The target was the HigA family addiction module antidote protein from Neisseria.

Target sequence: MKMHNPAHPGLVLKEYINGASITDIAKRLGVSRVALSRIVNAQSSITPEMAVRLSQLLNTSPDFWLNMQAGYDLWQIRQRKTFDIAPLFPEPPLSSMQTGARA

Starting nanobody, numbered sequentially along the chain: ELQLVESGGGLVQAGGSLTVSCAASGFTVSDHLMGWSRQAPGKERELVAGIFTAGYKDYADTVKGRFTISRDNAKNTLYLQMNSLKPEDTAMYYCARLKGYRLGGVNPNAYWGQGTQVTVSG

Every structure and outcome here came from computation, not measurement.

## Mutant 1: Y56D

We began with Y56D in the nanobody's CDR2. The starting design could not be placed reliably on the target, so the tyrosine's partners were unknown. The mutant ranked worse. Its placement was uncertain too, leaving no contacts to explain why.

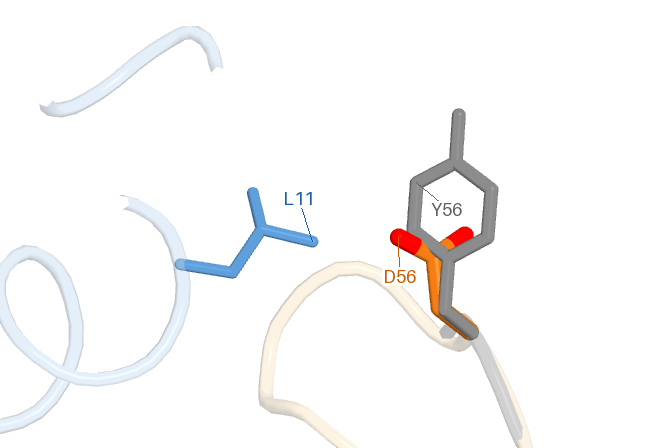
Y56D near target L11, with the old binder laid onto the new pose, the old side chain gray, the new one orange and the target blue. In every panel, a dashed line is a polar contact in that particular model; the text goes by what most predictions agree on, which may be fewer bonds.

## Mutant 2: K57T

Next door, K57T replaced a lysine whose contacts were equally unknown. Predicted affinity rose, and this became the incumbent, our best design so far. The threonine made no consistent contact with the target, so any benefit was probably indirect.

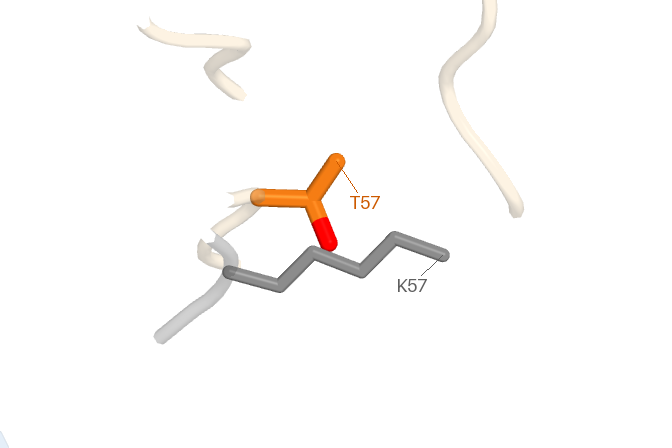
K57T, with no target residue near enough to draw.

## Mutant 3: Y101F

In CDR3, Y101F removed the hydroxyl from a tyrosine that lay against target Y16, their backbones joined by a hydrogen bond. The mutant came out ahead in the prediction and was kept. Both interactions survived, while binder Y56 lost a hydrogen bond to the backbone of target A7. The hydroxyl at 101 seemed dispensable, though the contacts did not explain the gain.

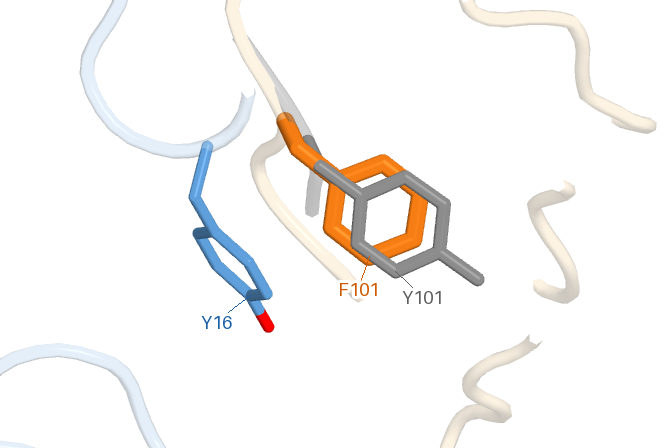
Y101F beside target Y16.

## Mutant 4: L33Q

Over in CDR1, L33Q changed a leucine that rested on target E15. Predicted affinity fell sharply, and the nanobody no longer had a dependable placement. Polar glutamine may have been a poor substitute for leucine against the glutamate's hydrocarbon stem.

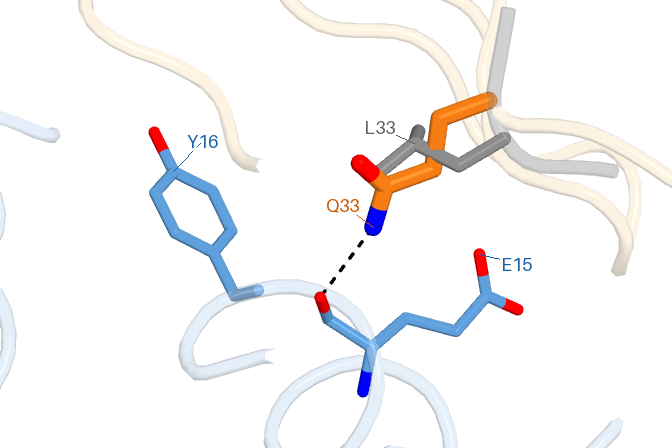
L33Q with target E15 and Y16.

## Mutant 5: D58M+F101V

Then came a pair, D58M+F101V. The CDR2 aspartate had touched target F64, and the phenylalanine had engaged target Y16. This mutant ranked better and became the incumbent.

M58 reached both Y16 and F64 on the target, V101 preserved the packing and backbone bond with Y16, and binder L33 gained a backbone hydrogen bond to target E15. Methionine plausibly suited those aromatic rings better than a charged group, but neither mutation was tested alone.

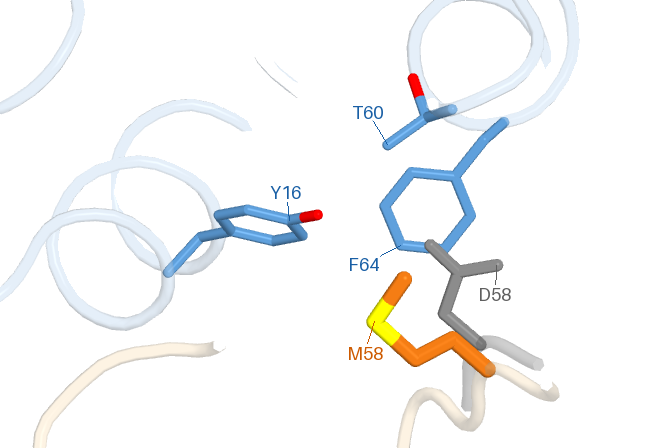
D58M among target Y16, T60 and F64.

## Mutant 6: Y56L

Binder Y56 now sat against a hydrophobic patch formed by target M1, M3, V12 and M68, and Y56L exchanged its ring for a branched chain. This was predicted to diminish binding greatly. No reliable pose emerged, suggesting that the patch needed tyrosine's shape or reach as well as hydrophobicity.

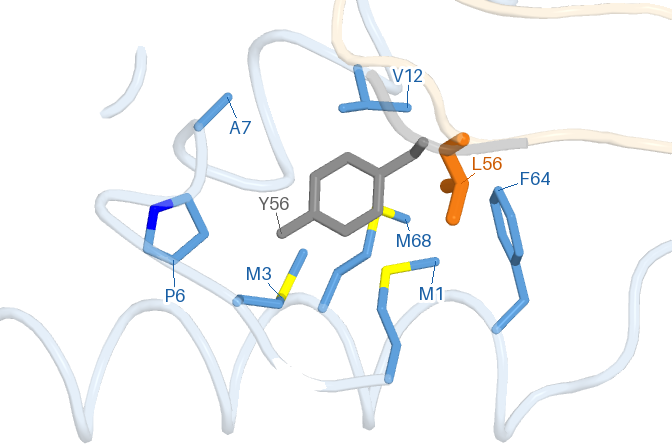
Y56L facing target M1, M3, V12 and M68.

## Mutant 7: K99P

K99P put proline into CDR3, where the lysine had leaned on target N18. The mutant ranked far worse. A backbone hydrogen bond to N18 replaced that packing. Losing the long side chain, or constraining the loop with proline, may have outweighed the new bond.

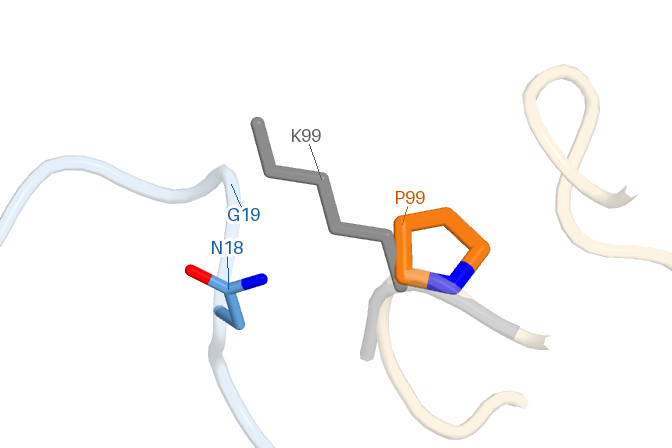
K99P near target N18 and G19.

## Mutant 8: Y56W

What about a larger ring? Y56W replaced the tyrosine lying on target M1, M3, V12 and M68. Predicted affinity fell. Tryptophan kept the last three partners, traded M1 for target P6 and hydrogen-bonded to the backbone of target A7. Those contacts offered no clear explanation, although the bulkier ring may have fitted less comfortably.

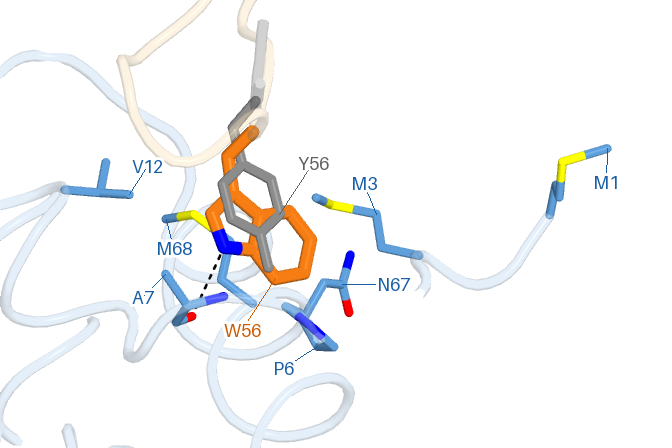
Y56W with target M1, M3, P6, A7, V12 and M68.

## Mutant 9: Y56L+K99A

Y56L+K99A shortened both the tyrosine on the target's hydrophobic patch and the lysine on target N18. The pair came out far behind in the prediction, with no trustworthy placement. Since Y56L alone had done likewise, we learned little about the alanine.

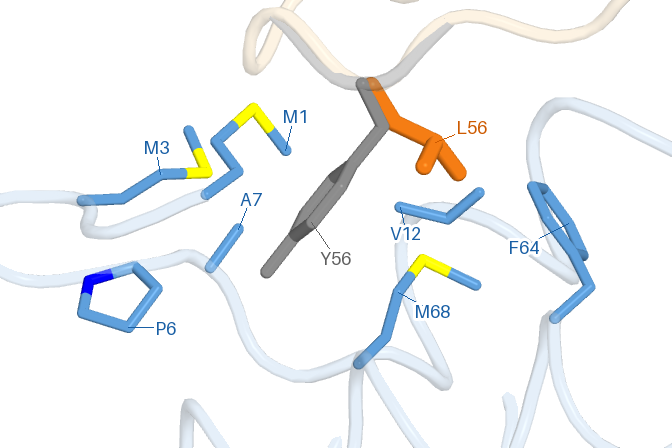
Y56L laid onto the earlier design's pose, near target M1, M3, V12 and M68.

## Mutant 10: G100H

G100H added a side chain to a CDR3 glycine that only grazed target E15, Y16 and N18. Predicted affinity fell steeply.

Histidine hydrogen-bonded to the backbone of target N18, binder Y56 bonded to that of target A7, and binder M58 reached target T60. However, the flanking residues paid: K99 left target N18, and V101 lost its backbone bond to target Y16. Glycine probably allowed a loop shape that served both neighbours.

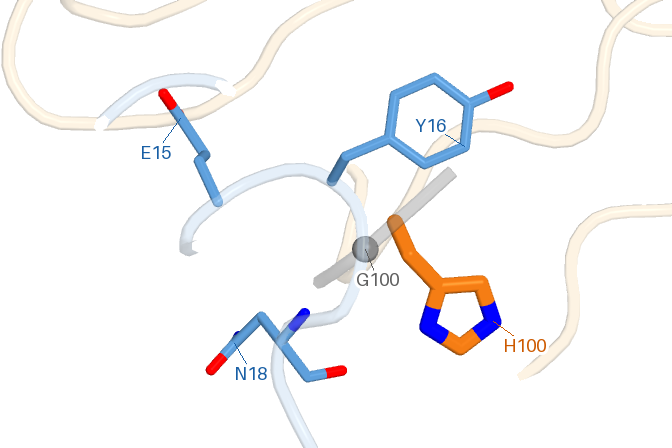
G100H beside target E15, Y16 and N18.

## Mutant 11: Y56D

Y56D returned, this time in an incumbent whose tyrosine contacted target M1, M3, V12 and M68. It ranked far worse, and its position on the target became uncertain. A short, charged side chain was presumably ill suited to so oily a surface.

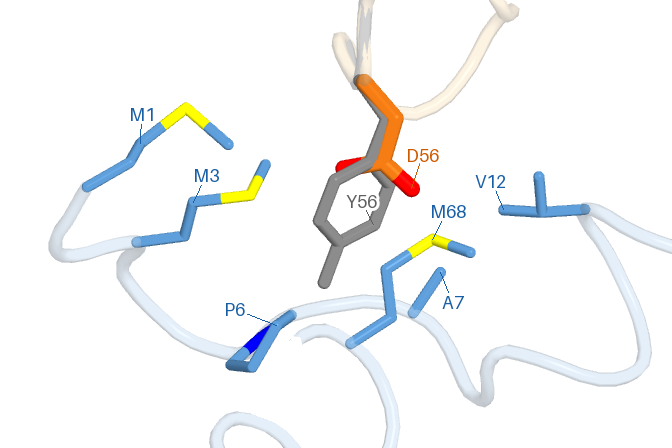
Y56D laid onto the earlier design's pose, by target M1, M3, V12 and M68.

## Mutant 12: Y56W+V101Y

Y56W+V101Y enlarged the tyrosine on the hydrophobic patch and the valine on target Y16. Together they were predicted to diminish binding substantially.

W56 retained the whole patch, adding target P6 and a bond to the backbone of target A7. Y101 kept valine's interactions, and binder M58 gained target T60. Nothing there explained the drop, but the milder loss with Y56W alone suggested that tyrosine at 101 carried a cost.

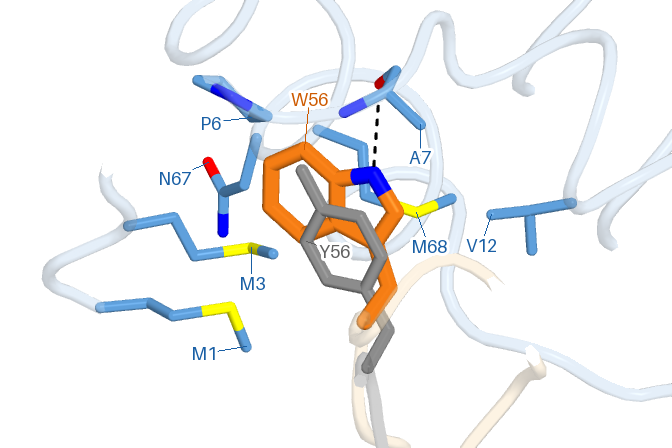
Y56W amid target M1, M3, P6, A7, V12 and M68.

## Mutant 13: M58L+V101W

M58L+V101W altered two residues touching target Y16, the methionine also meeting target F64. The ranking was essentially unchanged, so the incumbent stayed. Leucine kept both aromatic partners, and tryptophan added another hydrogen bond to Y16 on top of valine's interactions. The mutations could have been neutral or could have offset each other.

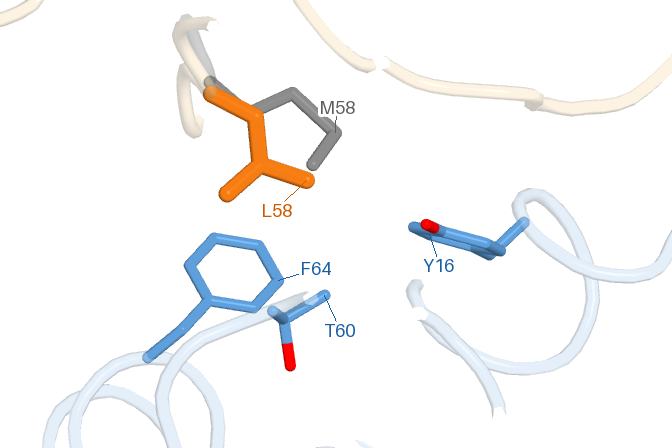
M58L near target Y16, T60 and F64.

## Mutant 14: V101W

V101W alone replaced the valine that packed against target Y16 and bonded to its backbone. It came out behind in the prediction. Both interactions persisted, but the extra hydrogen bond was absent. Leucine at 58 may therefore have helped accommodate the large ring in the previous mutant.

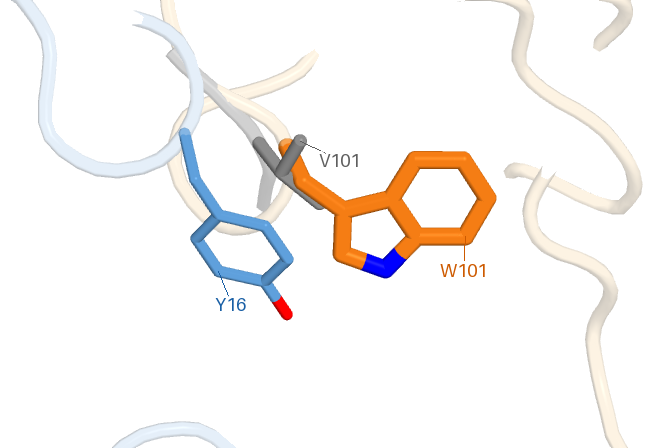
V101W against target Y16.

## Mutant 15: G100T

G100T placed threonine where glycine had brushed target E15, Y16 and N18. The mutant ranked worse.

T100 hydrogen-bonded to the backbone of target Y16, and binder Y56 to that of target A7. Yet, as with histidine, binder V101 lost its backbone bond and K99 its packing. Binder F52 also left target F64. Again, a side chain here seemed to disturb the loop.

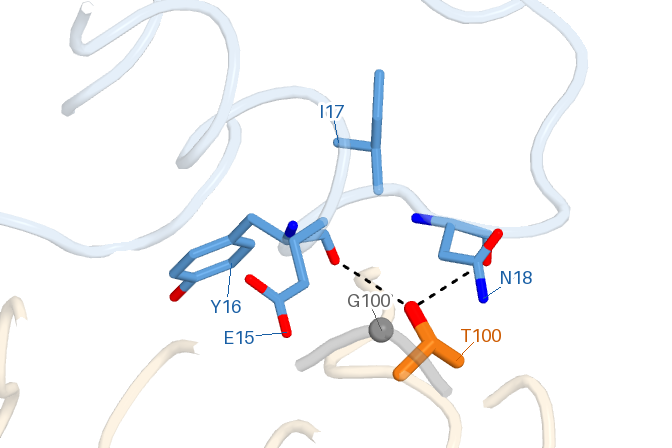
G100T alongside target E15, Y16, I17 and N18.

## Mutant 16: H32Y+V101M

H32Y+V101M changed a CDR1 histidine that scarcely reached target E15, along with the valine on target Y16. Predicted affinity held roughly level, and neither mutation was kept.

Y32 found no stable partner, while M101 preserved valine's interactions. Binder M58 gained target T60, and binder L33 lost its backbone bond to target E15. Small gains and losses may have balanced.

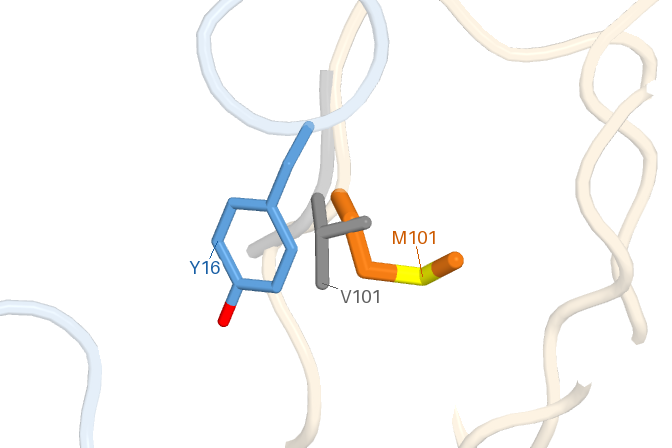
V101M next to target Y16.

## Mutant 17: Y56I

Y56I substituted isoleucine for the tyrosine spanning target M1, M3, V12 and M68. A large fall in predicted affinity followed. Isoleucine touched only target F64 and M68, and binder F52 lost its own contact with F64. Like leucine, it was probably too short to cover the patch.

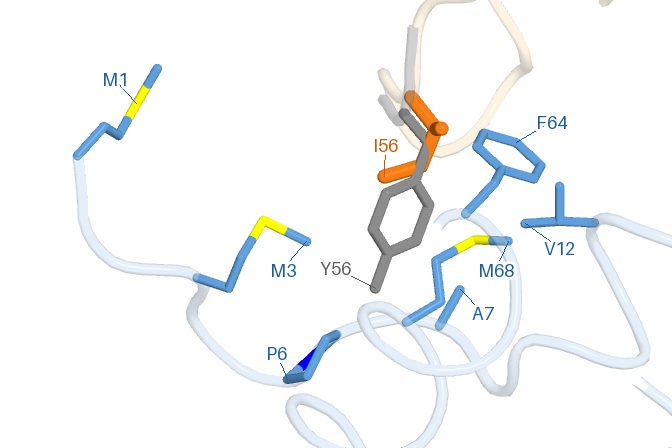
Y56I with target M1, M3, V12, F64 and M68.

## The overall picture

The best design was mutant 5, carrying K57T+D58M+Y101V relative to the start. It ranked far better than the starting nanobody, and its interface was predicted with moderate confidence.

Final sequence: ELQLVESGGGLVQAGGSLTVSCAASGFTVSDHLMGWSRQAPGKERELVAGIFTAGYTMYADTVKGRFTISRDNAKNTLYLQMNSLKPEDTAMYYCARLKGVRLGGVNPNAYWGQGTQVTVSG

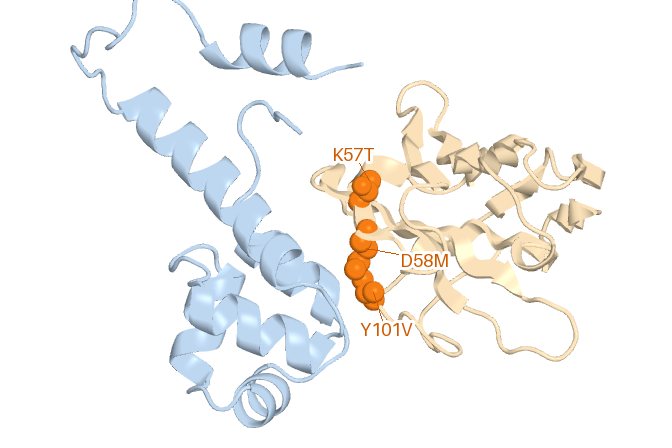
The final complex, with the target pale blue, the binder pale orange and the side chains that differ from the start as orange spheres.

So what did this target want? In CDR2, the predictions favored tyrosine at 56 against target M1, M3, V12 and M68, threonine over lysine at 57, and a hydrophobic chain such as methionine at 58 against target Y16 and F64. Binder F52 packed against target V12, E15, Y16 and F64, and binder T53 hydrogen-bonded to E15, though neither was varied. In CDR1, leucine at 33 was preferred against that same glutamate.

In CDR3, they favored lysine at 99 beside target N18, glycine at 100, and a backbone bond from 101 to target Y16, with valine or perhaps methionine as the side chain.

They disfavored replacing binder Y56 or G100, glutamine at 33, proline at 99, and tyrosine or, on its own, tryptophan at 101. Added contacts often accompanied weaker predicted binding, so the predictions favored preserving this arrangement over simply collecting more of them.